# Designing a minibinder against a Bacillales pyridoxamine 5'-phosphate oxidase N-terminal domain-containing protein

The binder covers a mixed surface on this target: a helix bearing charged and nonpolar side chains, short stretches of strand, and loops with aromatic and polar residues. The binder itself is a 94-residue helical miniprotein. All structures and outcomes here are computed predictions, not assay results.

Target sequence: MSEVVTQLSDSLYSLLQSETYVLLNTVDQESGGPTSSAISWVYAVDPSKLRLALDHRSRLVGNLKANPRATVTVFGQDTIYAINGRASVVQDPLDGVPFNMCCFDIQIDAVRNALFYGAQLVSPPEYAKVYDQRAADMLDRQVFEAMKKA

Starting binder: MQETLEKLKNVAFKFLKDPNRRKAFVKAFKKLADKIEKDIDKPEEKEKIKDLVAQAFILAFGDLIENQDLTPEEQRYFKESVRLKKKLDKLIDQ

In silico complex, binder last:
Amino acid sequence: MSEVVTQLSDSLYSLLQSETYVLLNTVDQESGGPTSSAISWVYAVDPSKLRLALDHRSRLVGNLKANPRATVTVFGQDTIYAINGRASVVQDPLDGVPFNMCCFDIQIDAVRNALFYGAQLVSPPEYAKVYDQRAADMLDRQVFEAMKKA
Amino acid sequence: MQETLEKLKNVAFKFLKDPNRRKAFVKAFKKLADKIEKDIDKPEEKEKIKDLVAQAFILAFGDLIENQDLTPEEQRYFKESVRLKKKLDKLIDQ
């Protein structure tokens, strides 16, 4: 039986110190099935814990409150990571942001490569902001600052 | 200064149909007037105006920016906010 990795490697931890988008996978409260949503307000608090913030109207908030099991999928330089963990509310509502958000921690209980051995990512997916860049950057700053103070 | 602010206000009111979002935007615009007294047309003041307009957009539309669960009405407001911000930025840069 191989040992389960429960902490982020130095490189994955560093990747999660700057804004990057990830897929947050949750158990849908109504269907009971898995769901996947892209988010970007996420960072690693330490090698065993992630923090994220979600608008209170997002179905992700209800999903995490009803079932705390989650997977965060991260596209690295040459592979894909699956970070499994359990969510808990840190602050609801999150102080210091202009609208109602819920802030969660995810306590990591497994980190796995999600890419099969015969493959290597050549180009991780990229995205561009289509909303006003100034407003988007300003809001991002406010949200990350609020999460770090939570 | 005052003429530029009136142009921005008139453009915003033309595009904002939701009373609550209009009210939020007007509050941000009043803070703009209170903080910038004299030379809104100076280059360094244009950046401050763009920041205050961005804050107004966050107050009015920020809850729409990173949310996958928007209603059809909210999706329309998101599209309107994108167009309005571009128009206001062009007016500020004139």

Each trial alters the incumbent, the best design so far. Target residues are labelled as such; all others belong to the binder.

## Trial 1

Is I58Q predicted to compromise binding relative to the starting design?

Prediction: Yes, it does. On helix 3, I58 lies against target P98, A135, M138 and L139, whereas the variant cannot be placed reliably. A polar amide probably suits this nonpolar patch poorly. The start remains the incumbent.

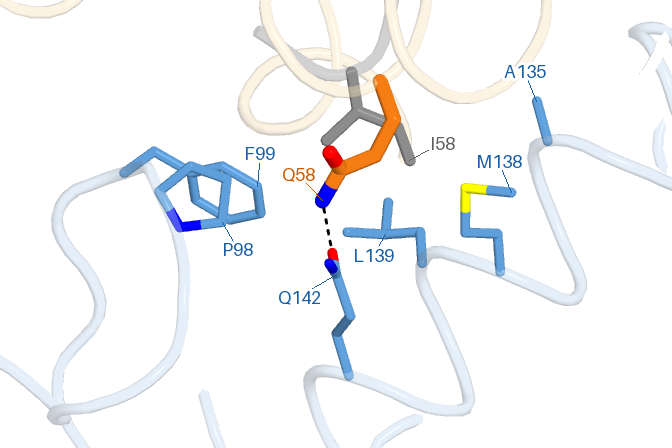
I58Q, with the old side chain gray, the new one orange, and target residues including P98, A135, M138 and L139 blue. Only one of the repeated predictions is pictured each time, with dashes for its possible hydrogen bonds; some don't hold up in repeat predictions, and the text doesn't count them.

## Trial 2

What is the computed binding consequence of A54I/E74S?

Prediction: Greatly reduced binding. A54, on helix 3, nestles against target R134, A135 and M138, while E74, on helix 4, forms a salt bridge with target R57. The variant has no dependable pose. Crowding by isoleucine, loss of the charge, or both could be responsible. Neither change is kept.

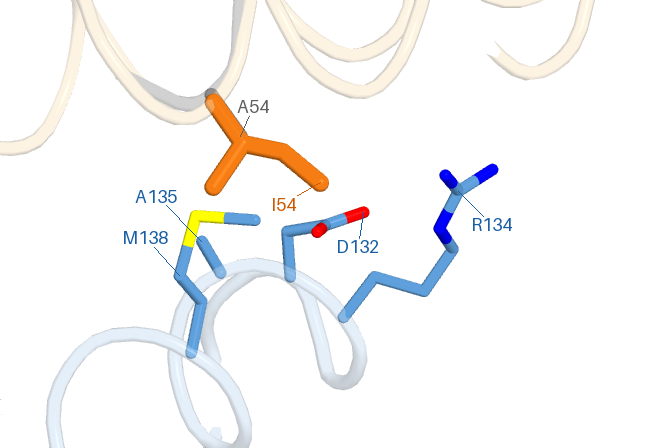
A54I beside target D132, R134, A135 and M138.

## Trial 3

After A54M/I65M, is the binder expected to attach better than before?

Prediction: No, it attaches far less well. In the incumbent, A54 meets the target helix, and I65, at the end of helix 3, touches target Y131 and L139. The longer methionines may not fit, but the variant's placement is too uncertain to tell. The incumbent stays.

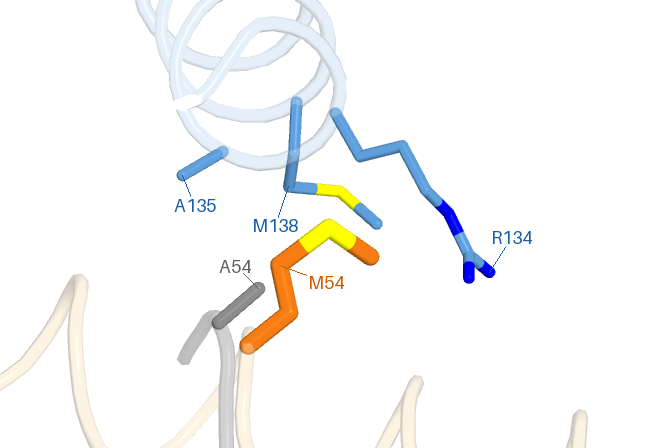
A54M beside target R134, A135 and M138.

## Trial 4

Is predicted binding lost with R21Q/D63P?

Prediction: No, it is gained. On helix 2, R21 has no stable target contact, while Q21 grazes target F99 and N100. On helix 3, proline keeps D63's contact with target F99 but gives up its salt bridge and backbone hydrogen bond to target R57. Elsewhere, F15 now meets target R57, and E47's backbone hydrogen-bonds to target R134.

Proline's rigid, nonpolar ring may suit its aromatic neighbour, though either change could underlie the gain. This variant becomes the incumbent.

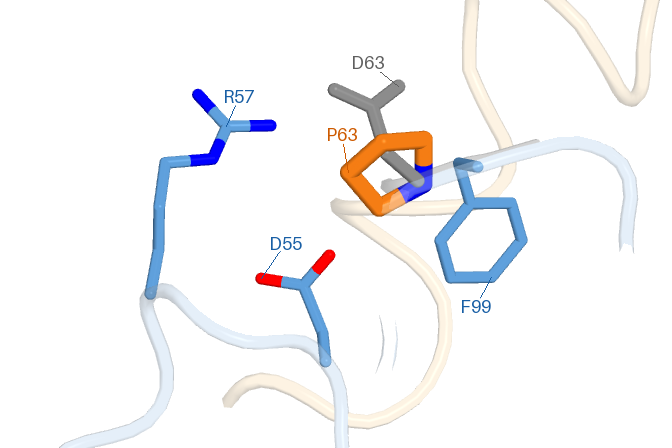
D63P with target D55, R57 and F99.

## Trial 5

If we swap in A54M alone, does the modelled binder hold on any differently?

Prediction: Yes, it loses much of its hold. Methionine touches target R134, A135 and M138 as alanine does, but the new F15 contact and E47 hydrogen bond disappear. The likely reading is that the helices approach too closely here to accept a larger side chain comfortably. Alanine stays.

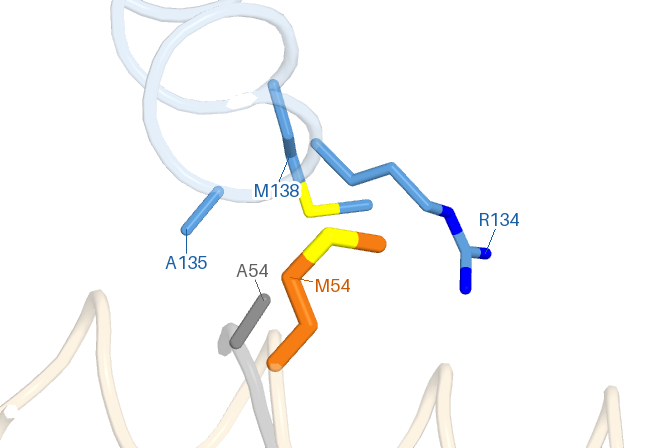
A54M facing target R134, A135 and M138.

## Trial 6

Does I58Y/E66V compromise predicted binding relative to the incumbent?

Prediction: Yes, severely. Y58 gains a hydrogen bond to target Q142 but loses target A135, and D51 and A54 come away from target M138. In the loop after helix 3, E66 hydrogen-bonds to the side chain and backbone of target S40. Valine cannot, and instead lies against target W41, D55 and F99. Extra bulk and missing hydrogen bonds may both matter. The pair is dropped.

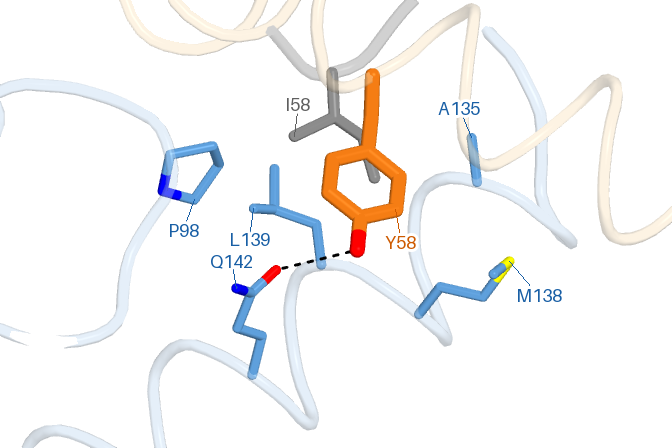
I58Y among target P98, A135, M138, L139 and Q142.

## Trial 7

What does V82L mean for computed binding?

Prediction: Essentially unaltered binding. Valine and leucine both reach target Y131 from helix 4, suggesting some latitude in size. The contacts of F15 with target R57 and F57 with target Y131 lapse without evident cost, as does E66's packing against target S40. The incumbent keeps valine.

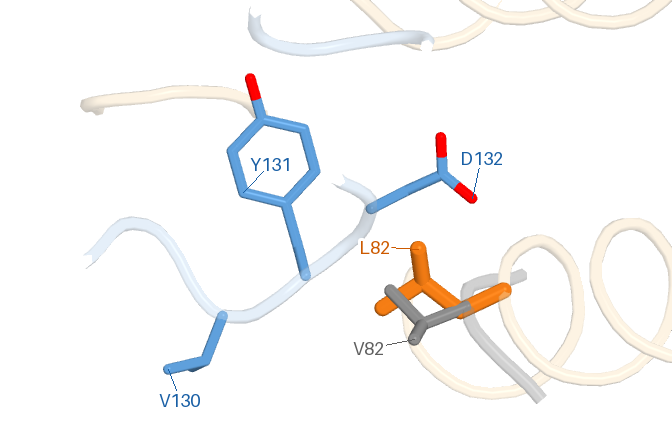
V82L near target V130, Y131 and D132.

## Trial 8

With F15W/D51W, is the binder predicted to attach better?

Prediction: No, it attaches less well. On helix 1, F15 rests on target R57, which W15 only brushes. On helix 3, W51 touches target R134 and M138 but cannot reproduce aspartate's salt bridge to that arginine, and E47's backbone hydrogen bond also goes. The lost charge pair is a plausible cause, but is not tested alone. Neither change is kept.

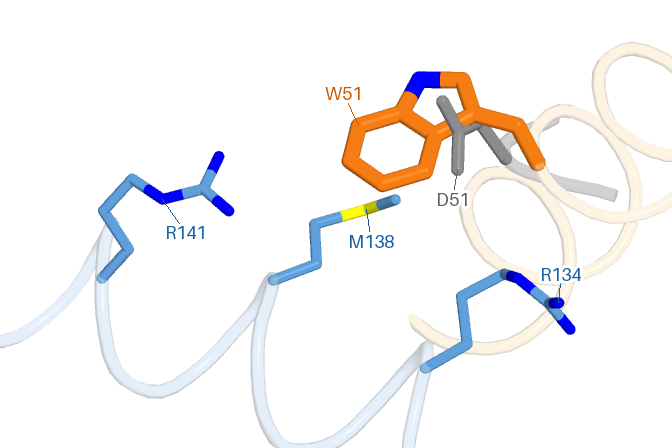
D51W with target R134, M138 and R141.

## Trial 9

Is modelled binding lost with E47W/Q55L?

Prediction: Yes, binding declines. Both positions lie on helix 3. E47's salt bridge and backbone hydrogen bond to target R134 give way to a glancing tryptophan contact. Q55 lies against target M138, whereas leucine scarcely reaches target M138 or Q142. The added nonpolar surface apparently buys little packing, and the incumbent stands.

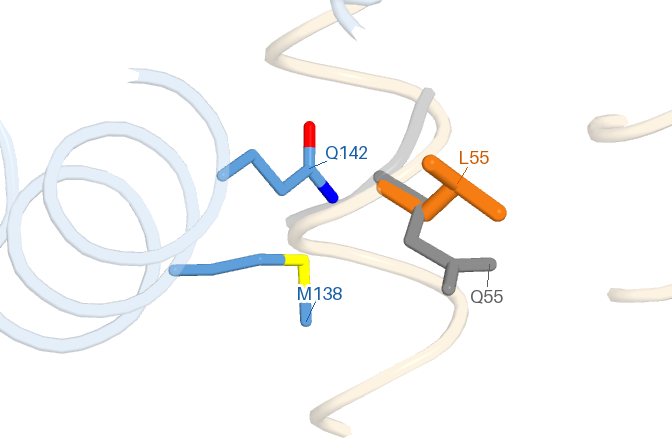
Q55L beside target M138 and Q142.

## Trial 10

If we swap in P63I, is the binder expected to hold on any differently?

Prediction: Yes, its hold weakens. Isoleucine retains proline's contact with target F99 and adds target D55, while F15 leaves target R57. These contacts do not clearly explain the decline; proline's constraint on the backbone may matter more than nonpolar character alone. Proline stays.

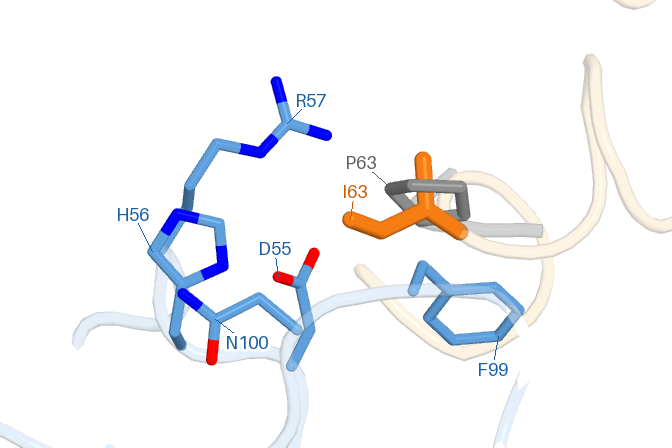
P63I with nearby target residues including D55, R57 and F99.

## Trial 11

Is A54W/E74Y predicted to compromise binding?

Prediction: Yes, heavily. In the incumbent, A54 sits against the target helix and E74 only skims target R57. No trustworthy pose emerges for the variant. Crowding by tryptophan would agree with the result for A54M alone, although tyrosine may contribute. Both changes are set aside.

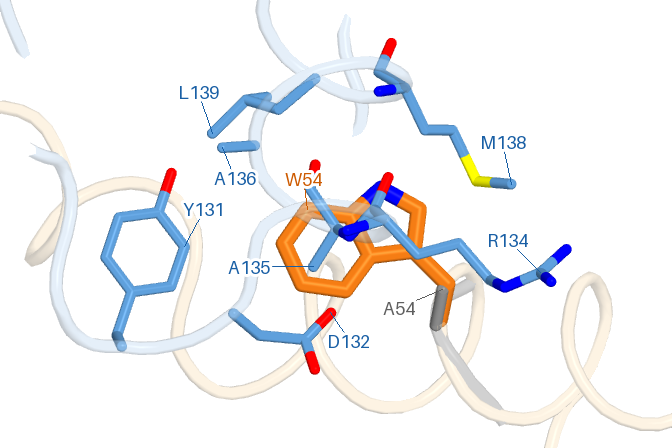
A54W laid onto the earlier design's pose, with target residues including R134, A135 and M138.

## Trial 12

What is the modelled binding consequence of F78L?

Prediction: Binding is about the same. On helix 4, F78 leans on target Y131, whereas leucine makes no lasting target contact. E47's backbone hydrogen bond and E66's packing against target S40 also lapse. The aromatic pairing seems dispensable here, but the incumbent is retained.

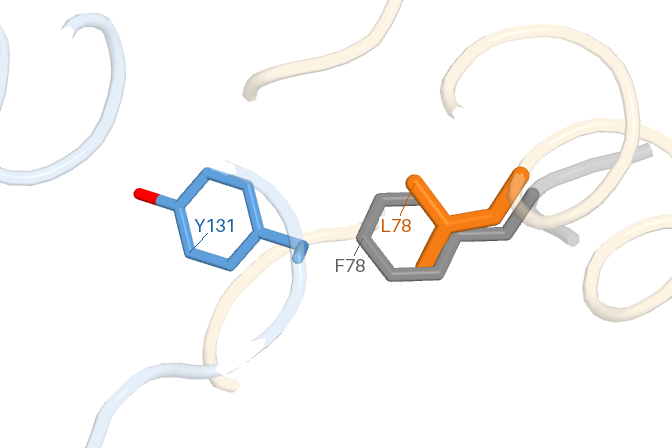
F78L with target Y131.

## Trial 13

After E66Q/V82M, is the binder expected to attach better than the incumbent?

Prediction: No, about as before. Glutamine preserves glutamate's hydrogen bonds to target S40 and its contact with target W41, while methionine replaces valine against target Y131. This suggests that hydrogen bonding matters more than charge at position 66. Neither change is carried forward.

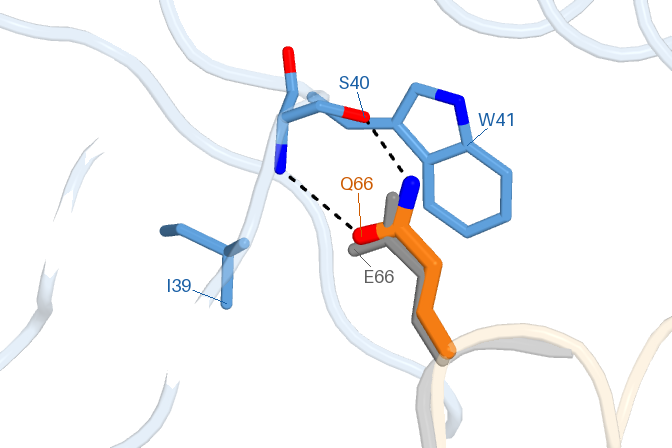
E66Q beside target I39, S40 and W41.

## Trial 14

Is computed binding lost with I65V?

Prediction: No, it improves. Isoleucine touches target Y131 and L139; valine keeps target Y131 and exchanges the leucine for target W41. Being one carbon smaller, it may settle more easily against these aromatic side chains. This variant becomes the incumbent.

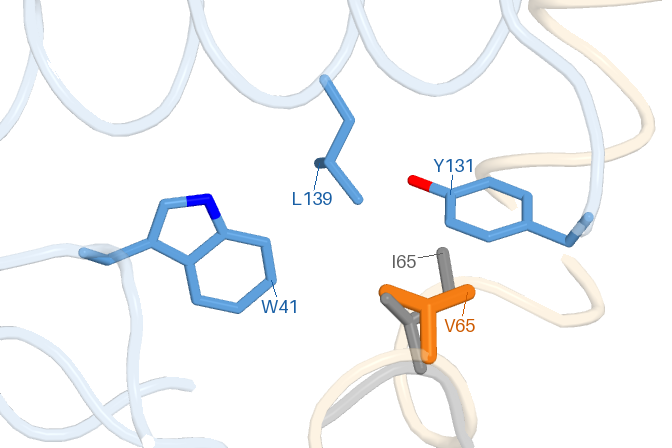
I65V among target W41, Y131 and L139.

## Trial 15

If we swap in F15Y/L59T, does the modelled binder hold on any differently?

Prediction: Yes, it holds on better. Where F15 simply rests against target R57, tyrosine forms a hydrogen bond. On helix 3, L59 packs against target P98, while the smaller threonine only grazes target P98 and F99. E66 gains a salt bridge with target K129, and D69 loses its packing against target R59. The new polar links may explain the gain, though neither change is isolated. Both are kept.

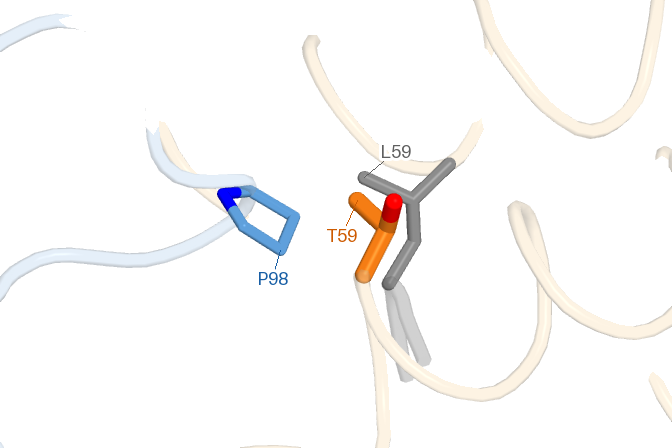
L59T beside target P98.

## What the target wants from a binder

The best design overall carries F15Y/R21Q/L59T/D63P/I65V and is predicted to bind far better than the start, with a confidently modelled interface.

Final binder: MQETLEKLKNVAFKYLKDPNQRKAFVKAFKKLADKIEKDIDKPEEKEKIKDLVAQAFITAFGPLVENQDLTPEEQRYFKESVRLKKKLDKLIDQ

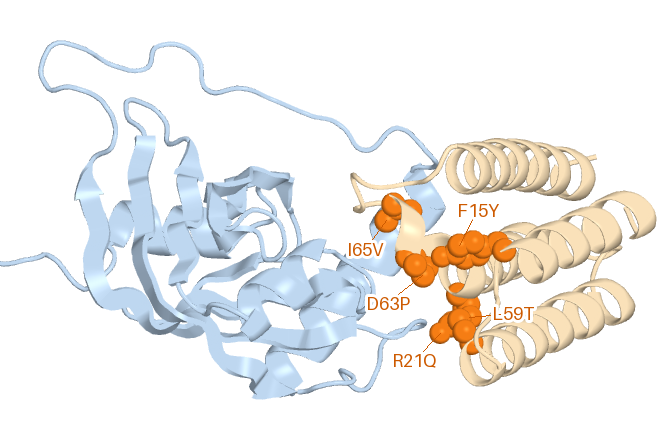
The whole final complex, with the target pale blue, the binder pale orange, and side chains that differ from the start as orange spheres.

The predictions favor an interface built on binder helix 3. It presents a very small residue at 54 against the target helix, and a branched nonpolar one at 58 against target P98, A135, M138 and L139. Further along, they prefer proline at 63 beside target F99, and compact valine at 65 against target W41 and Y131.

Around this core, the favored design supplies polar partners: acids at 47 and 51 for target R134, a hydrogen-bonding side chain at 66 for target S40, and tyrosine at 15 for target R57. Q21 also hydrogen-bonds to the backbone of target P98. These preferences, like threonine at 59, come from paired changes and are less certain. Positions 78 and 82 tolerate the nonpolar alternatives tried.

The predictions argue most clearly against bulk at 54 and a polar residue at 58. More tentatively, they disfavor a large aromatic at 58 and nonpolar replacements for the acids at 47, 51 and 66.